# Mutating a nanobody against SecB

The target, protein-export protein SecB from an Alphaproteobacteria bacterium: MPAPAPESGQDENAPRLQILAQYVRDLSFENPGAPNFRLPEGEQPEMKISISVDVRESQGDNKISEVGLKINATLAHKDAKLFIAEMDYTGLVQLENIPEDNKRPILLVEVPRQLFPFARKILHDVTRDGGWPPVLLDPIDFMQLYRAEQEKKAKEQNSQALPDLPNV

The starting nanobody, 118 residues long: QVQLVESGGGLVQPGGSLRLSCVASGFTLSNYAMNWFRQAPGKEREFVAGVFAYPEFTYYADSVKGRFTVSRDDAKNTVYLQMNSLKPEDTGVYYCKRLSNPPSNDLWGQGTQVTVSS

The two are predicted to dock like this:
Amino acid sequence: MPAPAPESGQDENAPRLQILAQYVRDLSFENPGAPNFRLPEGEQPEMKISISVDVRESQGDNKISEVGLKINATLAHKDAKLFIAEMDYTGLVQLENIPEDNKRPILLVEVPRQLFPFARKILHDVTRDGGWPPVLLDPIDFMQLYRAEQEKKAKEQNSQALPDLPNV
Amino acid sequence: QVQLVESGGGLVQPGGSLRLSCVASGFTLSNYAMNWFRQAPGKEREFVAGVFAYPEFTYYADSVKGRFTVSRDDAKNTVYLQMNSLKPEDTGVYYCKRLSNPPSNDLWGQGTQVTVSS
């Protein structure tokens, strides 16, 4: 007995997240350390990595959003930058039948979790093609990232709402 | 082979409980939102409960809210539906569904029968 195909009425009531498209929205790579890829023995460069998630409406319909996974990676030695990689890897996302309170956590946690392997590969490949040992990011806890950003916004709101100190 | 296999159905008296399992094979469950649907004889299939992968938000049809609990154990590649305070109206074949991208790749299990009768 084949399972009946879902009727349109059933799916119209069920909650769903769908990634309609994924794409590199922005990618830049600067390689001022080339061709001197070697460092003196016993010296190690410093890697700085920042990751953030941006949500942008792509249409007036509040069902569709762009979710940008932004990754910045800078390799430096002392005060000299060796390479700078900047990326916005974006998913075009549709949410259906999702309660309003759940939309932002899904967009800021679940979507970037799904986008991350692709962004990770792009960074790996561009650093390798830049002549460096490739950078492969460790897994990221996007729930922790989301909570940290919510705490930052709460502090900024409180400072603006109650400015009573001159050192603000 | 990629499949979903439901189990745990059976005959139960009104007020009783059952726990359904949905075991995924051939893919990693942790990447997918999962839904339960049910179908009574002569009726259309209807949404029962769903759970997202991360955050693990859960959603329920009004008819089962407070009585059913959906959960997932990604280490066991399994989704569960705990059904308490069962009613004759809960009778039907219960299916689990993997929500895929695009939706044409959605995956259905073959179902498990739940019968609530005196």

Both chains are numbered sequentially, without an antibody numbering scheme. The binder's CDR2 loop lies against a helical target surface around Pro105, Ile106, Val109 and Arg113, while CDR3 follows the target strand from Arg16 to Ile19. All structures here are modeled, so every effect on binding is a prediction rather than a measurement.

Each variant is compared with its parent, the best design so far, and its mutations carry forward only if it becomes the new parent.

## Phe57 to Lys and Asn101 to Arg

Is binding enhanced by mutating Phe57 to Lys and Asn101 to Arg? No, it is predicted to be greatly diminished.

In the parent, Phe57 of CDR2 rests on the target's Asn102, Pro105 and Ile106, and Asn101 of CDR3 hydrogen-bonds to the backbone of target Ile19. The variant has no reliable pose. Long, charged side chains may suit neither spot, but their effects cannot be separated.

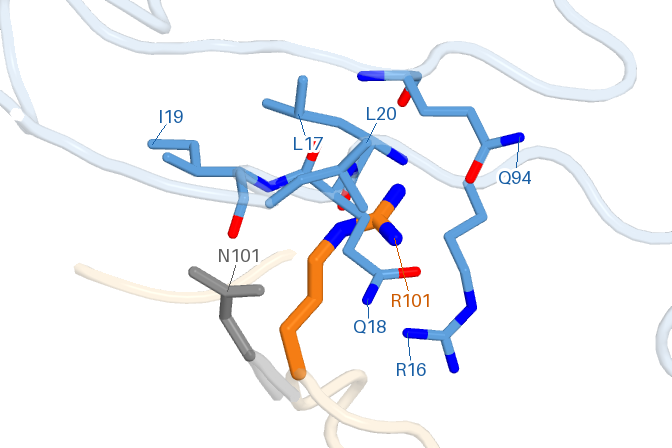
Asn101 to Arg, overlaid on the parent's pose near target Arg16 to Leu20 and Gln94, with the old side chain gray, the new one orange and target residues blue. These views use one predicted model apiece and draw its polar contacts as dashes; the text counts only contacts that most of the models share.

## Asn101 to Trp

If the parent acquires Asn101 to Trp, which way does binding move? Sharply downward, most likely.

Asparagine's small amide both touches target Ile19 and bonds to its backbone. With tryptophan, the model finds no convincing complex, suggesting that a bulky ring cannot take over this role.

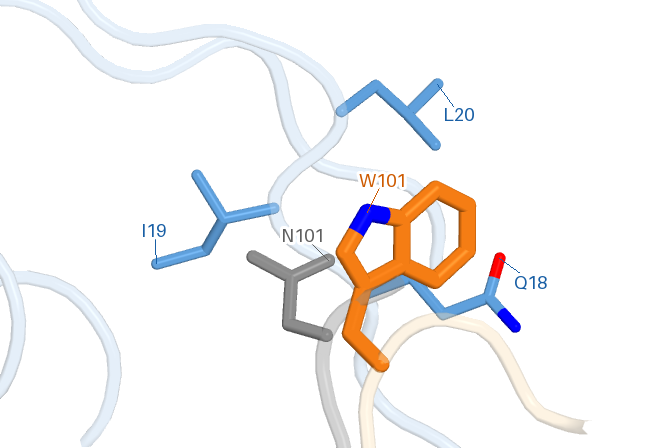
Asn101 to Trp, beside target Gln18, Ile19 and Leu20.

## Ser30 to Asn and Asp106 to Gly

What do Ser30 to Asn and Asp106 to Gly mean for target engagement? Probably much weaker engagement.

The backbone of Ser30 in CDR1 hydrogen-bonds to target Arg113, and Asp106 in CDR3 forms a salt bridge with target Arg16. The variant's placement is uncertain. Asparagine could keep a backbone bond, whereas glycine cannot form a salt bridge, making it the likelier, though unproven, cause.

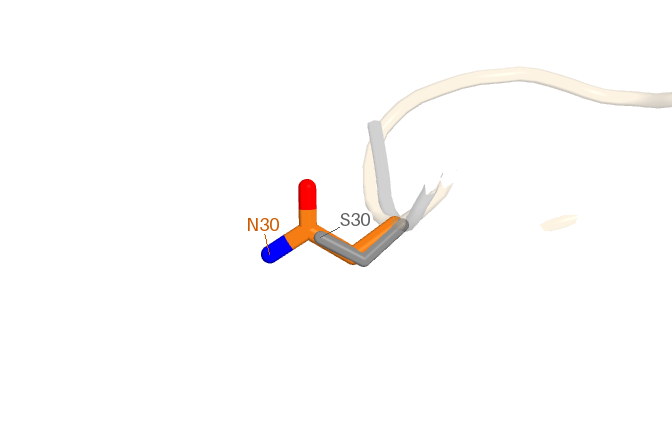
Ser30 to Asn, overlaid on the parent's pose, with no target residue close enough to draw.

## Phe57 to Leu

Does mutating Phe57 to Leu enhance binding? No, predicted binding falls steeply.

Leucine is still hydrophobic, yet no dependable pose emerges. The target patch around Pro105 and Ile106 seems to need the broad, flat face of the ring.

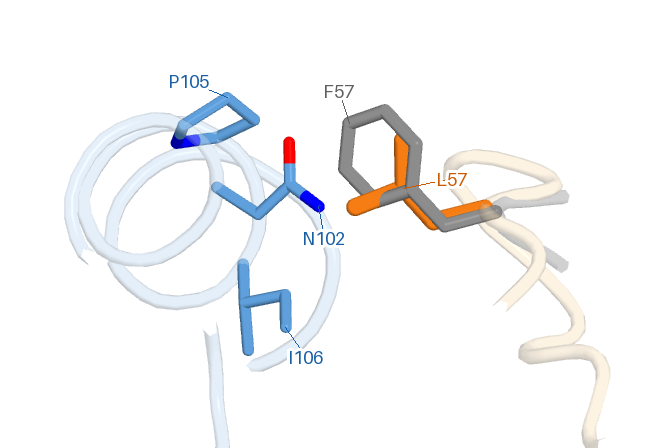
Phe57 to Leu, with target Asn102, Pro105 and Ile106.

## Pro103 to Arg

Suppose Pro103 becomes Arg: where does binding go? Far downward, most likely.

This CDR3 proline lies against the target's Arg16 and Gln18, and the arginine variant cannot be placed with confidence. A positive charge beside target Arg16 is a plausible source of repulsion.

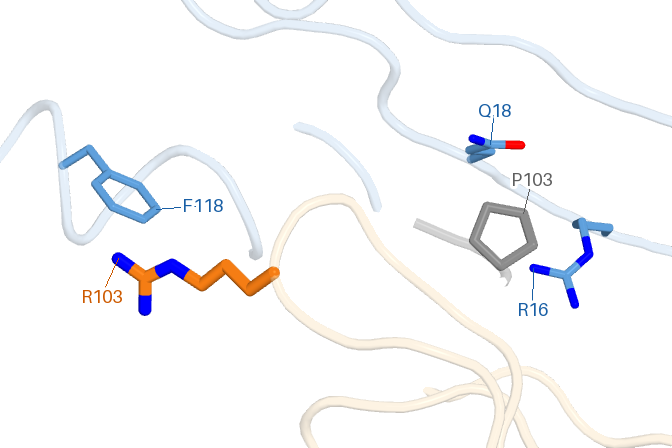
Pro103 to Arg, overlaid on the parent's pose near target Arg16, Gln18 and Phe118.

## Pro55 to Trp and Asp106 to Ser

How do Pro55 to Trp and Asp106 to Ser affect engagement? They probably weaken it greatly.

Pro55 in CDR2 nestles against the target's Pro105, Val109 and Met143, where tryptophan may be too large. Serine lacks the charge that pairs Asp106 with target Arg16. Either could explain why the variant has no settled pose.

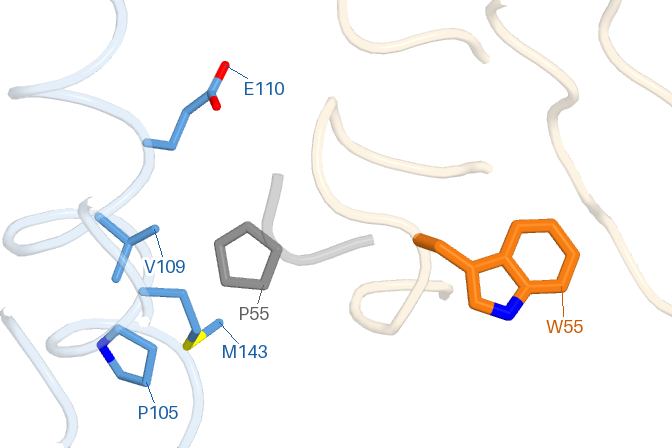
Pro55 to Trp, overlaid on the parent's pose near target Pro105, Val109, Glu110 and Met143.

## Lys97 to Asp and Leu99 to Tyr

Is binding enhanced by Lys97 to Asp with Leu99 to Tyr? No, a large loss is predicted.

In CDR3, Lys97 sits near target Arg16 but forms a salt bridge with target Asp11, while Leu99 leans on that same arginine. The variant yields no trustworthy complex. Reversing the charge may trade attraction to Asp11 for repulsion, and tyrosine may add crowding.

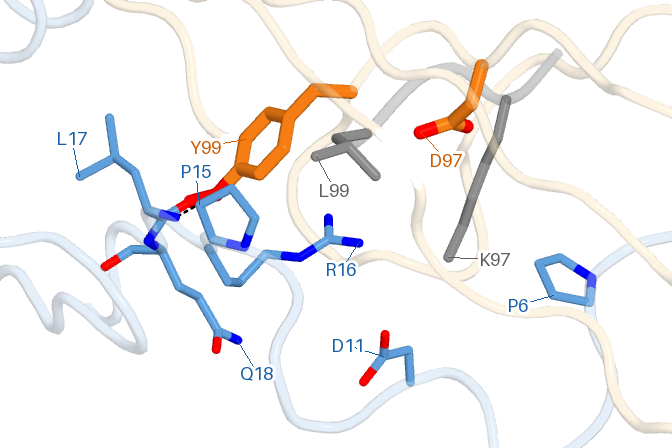
Leu99 to Tyr and Lys97 to Asp, with target Pro6, Asp11 and Pro15 to Gln18.

## Tyr54 to Lys

If Tyr54 becomes Lys, which way does binding move? Steeply downward, most likely.

This CDR2 tyrosine touches the target's Val109, Arg113 and Met143 and hydrogen-bonds to its Asp141. Lysine leaves the pose unresolved, perhaps because it brings a positive charge close to Arg113.

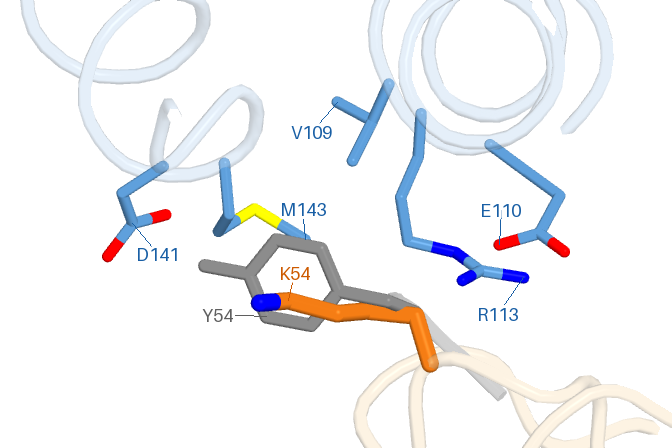
Tyr54 to Lys, with target Val109, Glu110, Arg113, Asp141 and Met143.

## Ala53 to Ser and Leu99 to Gln

What follows for engagement from Ala53 to Ser and Leu99 to Gln? Probably stronger engagement, and this variant becomes the parent.

Ala53 in CDR2 only grazes the target's Glu110 and Arg113, whereas serine hydrogen-bonds to Glu110 through both side chain and backbone. Gln99 keeps leucine's contact with target Arg16 and adds a hydrogen bond to the backbone of target Pro15. Both supply polar groups where partners are available, so neither can take sole credit.

The rest of CDR2 adjusts too. Binder Glu56 gains a salt bridge with target Arg147, while binder Pro55 loses touch with target Val109 and Met143.

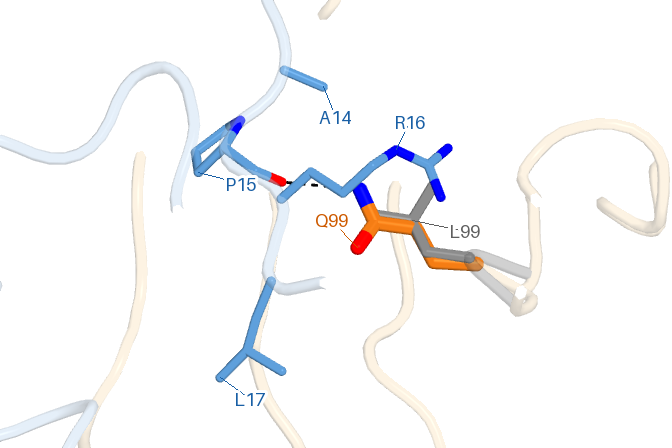
Leu99 to Gln, with target Ala14, Pro15, Arg16 and Leu17.

## Phe52 to Leu

Does Phe52 to Leu enhance binding? No, predicted binding is diminished.

Phe52 in CDR2 spans two target regions, Pro15 to Leu17 on one side and Ile106 and Glu110 on the other. Leucine reaches only the latter. New framework contacts near the target's N-terminus apparently do not make up for the lost span.

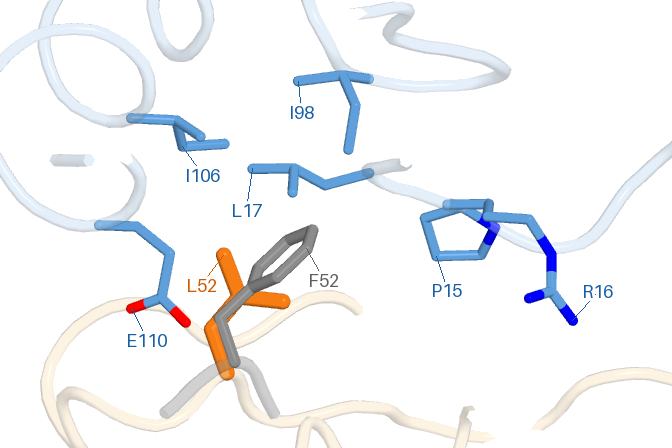
Phe52 to Leu, with target Pro15 to Leu17, Ile98, Ile106 and Glu110.

## Tyr54 to Ala

Should the parent acquire Tyr54 to Ala, where does binding go? Upward, most likely, making this the new parent.

Alanine keeps the backbone hydrogen bond to target Glu110 and still touches target Arg113. It gives up tyrosine's contacts with target Val109, Phe142 and Met143, and binder Glu56 loses its salt bridge. These contacts do not explain the gain, but the ring is evidently dispensable.

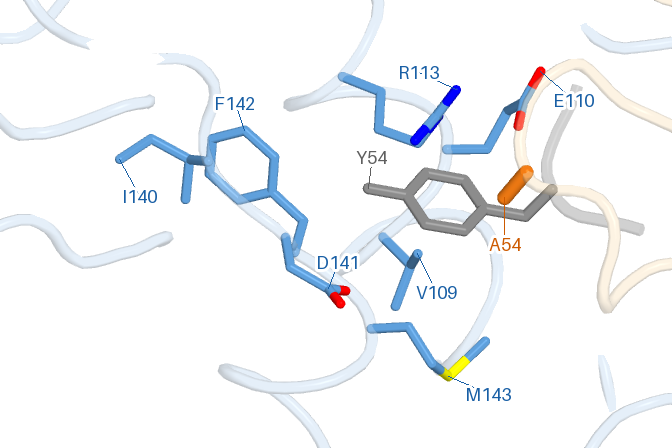
Tyr54 to Ala, with target Val109, Glu110, Arg113 and Ile140 to Met143.

## Ala54 to Asp and Phe57 to Asp

What do Ala54 to Asp and Phe57 to Asp do to engagement? They probably make it far weaker.

Ala54 lies beside target Arg113, and Phe57 now covers the target's Pro105, Ile106, Val109, Glu110 and Met143. No credible pose survives. Putting an acid on this largely nonpolar patch, next to Glu110, is the likelier problem, so the result says little about Asp54 alone.

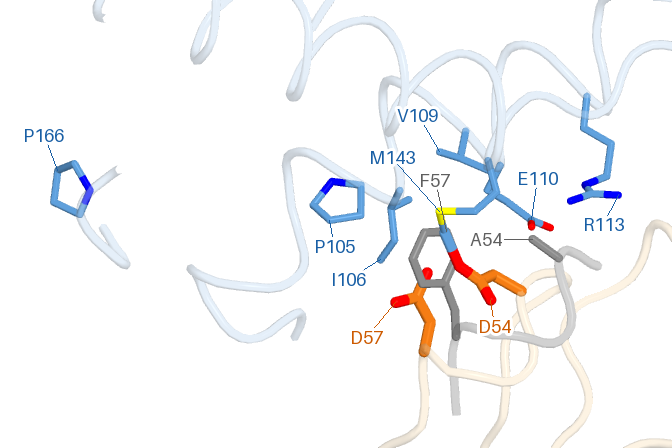
Phe57 to Asp and Ala54 to Asp, with target Pro105, Ile106, Val109, Glu110, Arg113 and Met143.

## Ala54 to Glu, Thr58 to Ile and Pro103 to Glu

Is binding enhanced by combining Ala54 to Glu, Thr58 to Ile and Pro103 to Glu? Yes, it is predicted to improve, and the variant becomes the parent.

Glu54 retains the backbone bond to target Glu110, reaches target Val109 and Met143, and forms a salt bridge with target Arg113, albeit near the like-charged Asp141. Binder Glu56 regains its bridge to target Arg147.

Position 58 in CDR2 makes no lasting target contact as either residue. Glu103 still touches target Arg16, but loses Gln18 and sits near the acidic Asp11 and Glu96. Glu54 offers the clearest chemical explanation, although no variant isolates it.

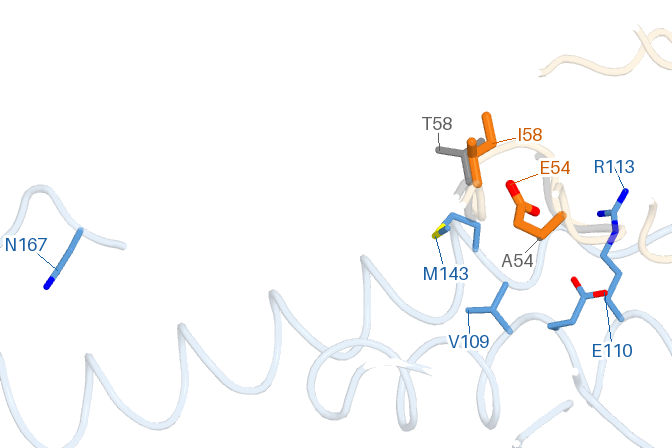
Ala54 to Glu and Thr58 to Ile, with target Val109, Glu110, Arg113, Met143 and Asn167.

## Phe57 to Leu alongside Glu54

If this parent acquires Phe57 to Leu, which way does binding move? Sharply downward, most likely.

This time a pose is available to inspect. Leucine touches only the target's Asn102 and Ile106, abandoning Pro105, Val109, Glu110 and Met143. That supports the inference that the ring's breadth matters.

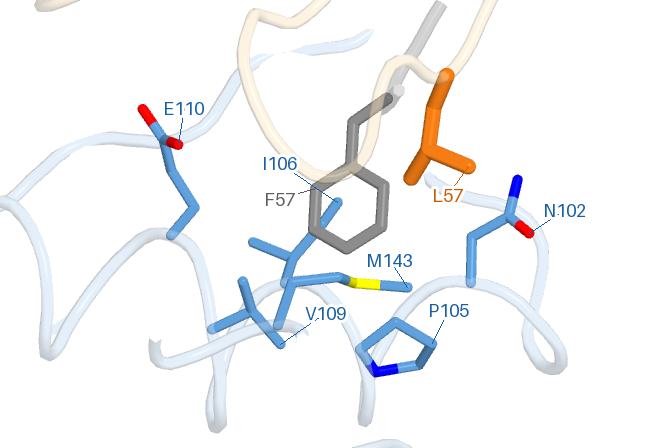
Phe57 to Leu, with target Asn102, Pro105, Ile106, Val109, Glu110 and Met143.

## Phe52 to Gly and Gln99 to Leu

How does engagement respond to Phe52 to Gly and Gln99 to Leu? It probably becomes much weaker.

Glycine removes the ring that touches the target's Pro15, Ile98, Ile106 and Glu110, and leucine cannot make glutamine's hydrogen bond to Pro15. The complex is no longer well defined. Since the starting design tolerates Leu99, the missing ring is the stronger suspect.

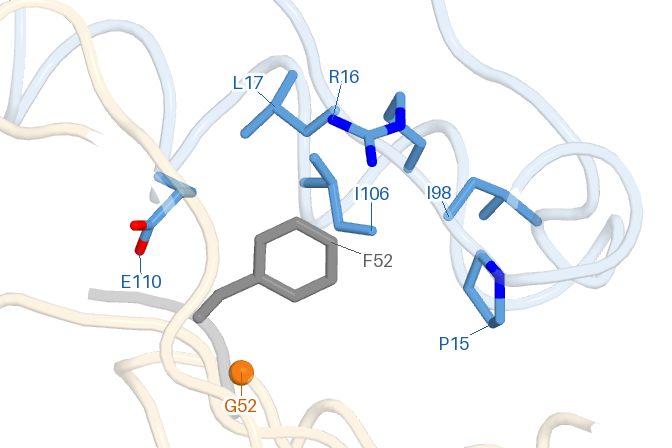
Phe52 to Gly, with target Pro15 to Leu17, Ile98, Ile106 and Glu110.

## Ser53 to Tyr, Tyr59 to Arg and Gln99 to Arg

Do Ser53 to Tyr, Tyr59 to Arg and Gln99 to Arg enhance binding? No, the prediction is a severe loss.

Ser53 hydrogen-bonds to target Glu110 and Arg113, where tyrosine may not fit. Tyr59 in CDR2 rests on target Pro15, Pro99 and Asn102, a surface suited to a ring. Arginine replacing Gln99 would face target Arg16. With no reliable pose, all three remain suspects.

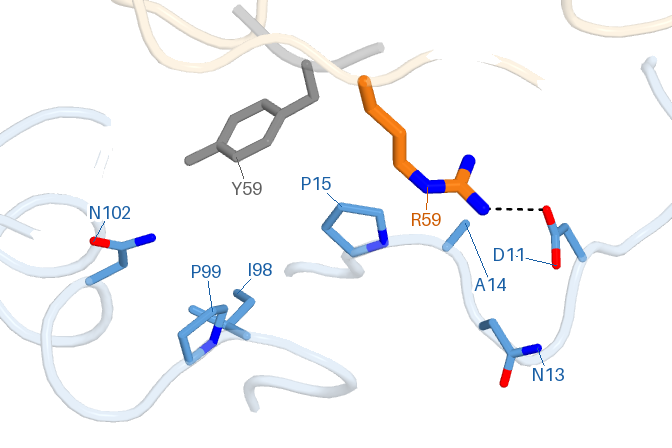
Tyr59 to Arg, with target Asp11, Asn13 to Pro15, Ile98, Pro99 and Asn102.

## Glu54 to Phe, Glu56 to Asp and Gln99 to Leu

Given Glu54 to Phe, Glu56 to Asp and Gln99 to Leu, where does binding go? Far downward, most likely.

Phenylalanine cannot form the salt bridge to target Arg113, the shorter aspartate may fall short of target Arg147, and leucine forfeits the bond to target Pro15. The model cannot place the variant, and the losses may be cumulative.

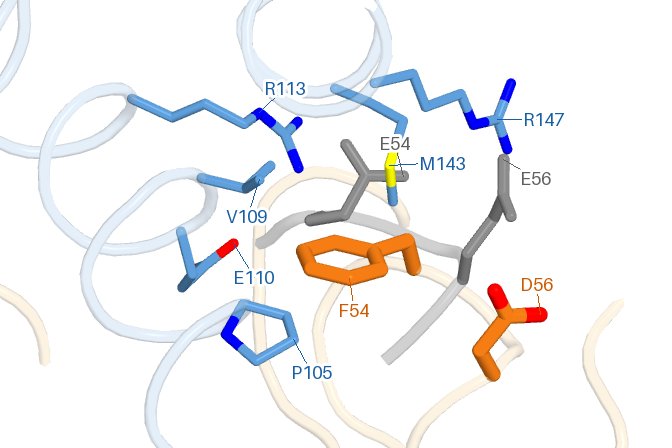
Glu54 to Phe and Glu56 to Asp, with target Pro105, Val109, Glu110, Arg113, Met143 and Arg147.

## The resulting design

The best design carries Ser53, Glu54, Ile58, Gln99 and Glu103. It has a confidently modeled interface and is predicted to bind far better than the start.

Its sequence: QVQLVESGGGLVQPGGSLRLSCVASGFTLSNYAMNWFRQAPGKEREFVAGVFSEPEFIYYADSVKGRFTVSRDDAKNTVYLQMNSLKPEDTGVYYCKRQSNPESNDLWGQGTQVTVSS

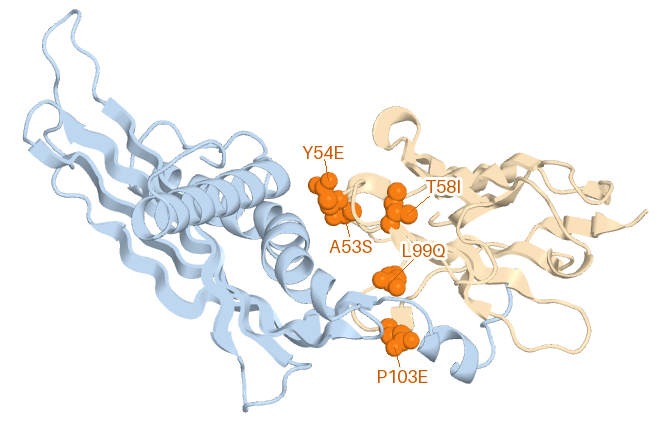
The whole final complex, with the target pale blue, the binder pale orange and side chains that differ from the start as orange spheres.

## What SecB wants from a binder

The predictions favor aromatic rings at binder positions 52 and 57, covering the target surface from Pro15 to Ile106 and Val109. Leucine falls short at both. Tyr59 extends that cover, though it is never changed alone.

Around the rings, the favored designs use polar partners: Ser53 for target Glu110, Gln99 for the backbone of target Pro15, and a compact Asn101 for the backbone of target Ile19. Binder Glu54, Glu56 and Asp106 pair with target Arg113, Arg147 and Arg16, respectively, and binder Lys97 pairs with target Asp11. Much of this evidence comes from combined mutations, and position 54 also does well with alanine.

The predictions argue against shrinking Phe52 or Phe57, placing a bulky ring at position 101, or putting positive charge at positions 54 and 103, beside the target's arginines.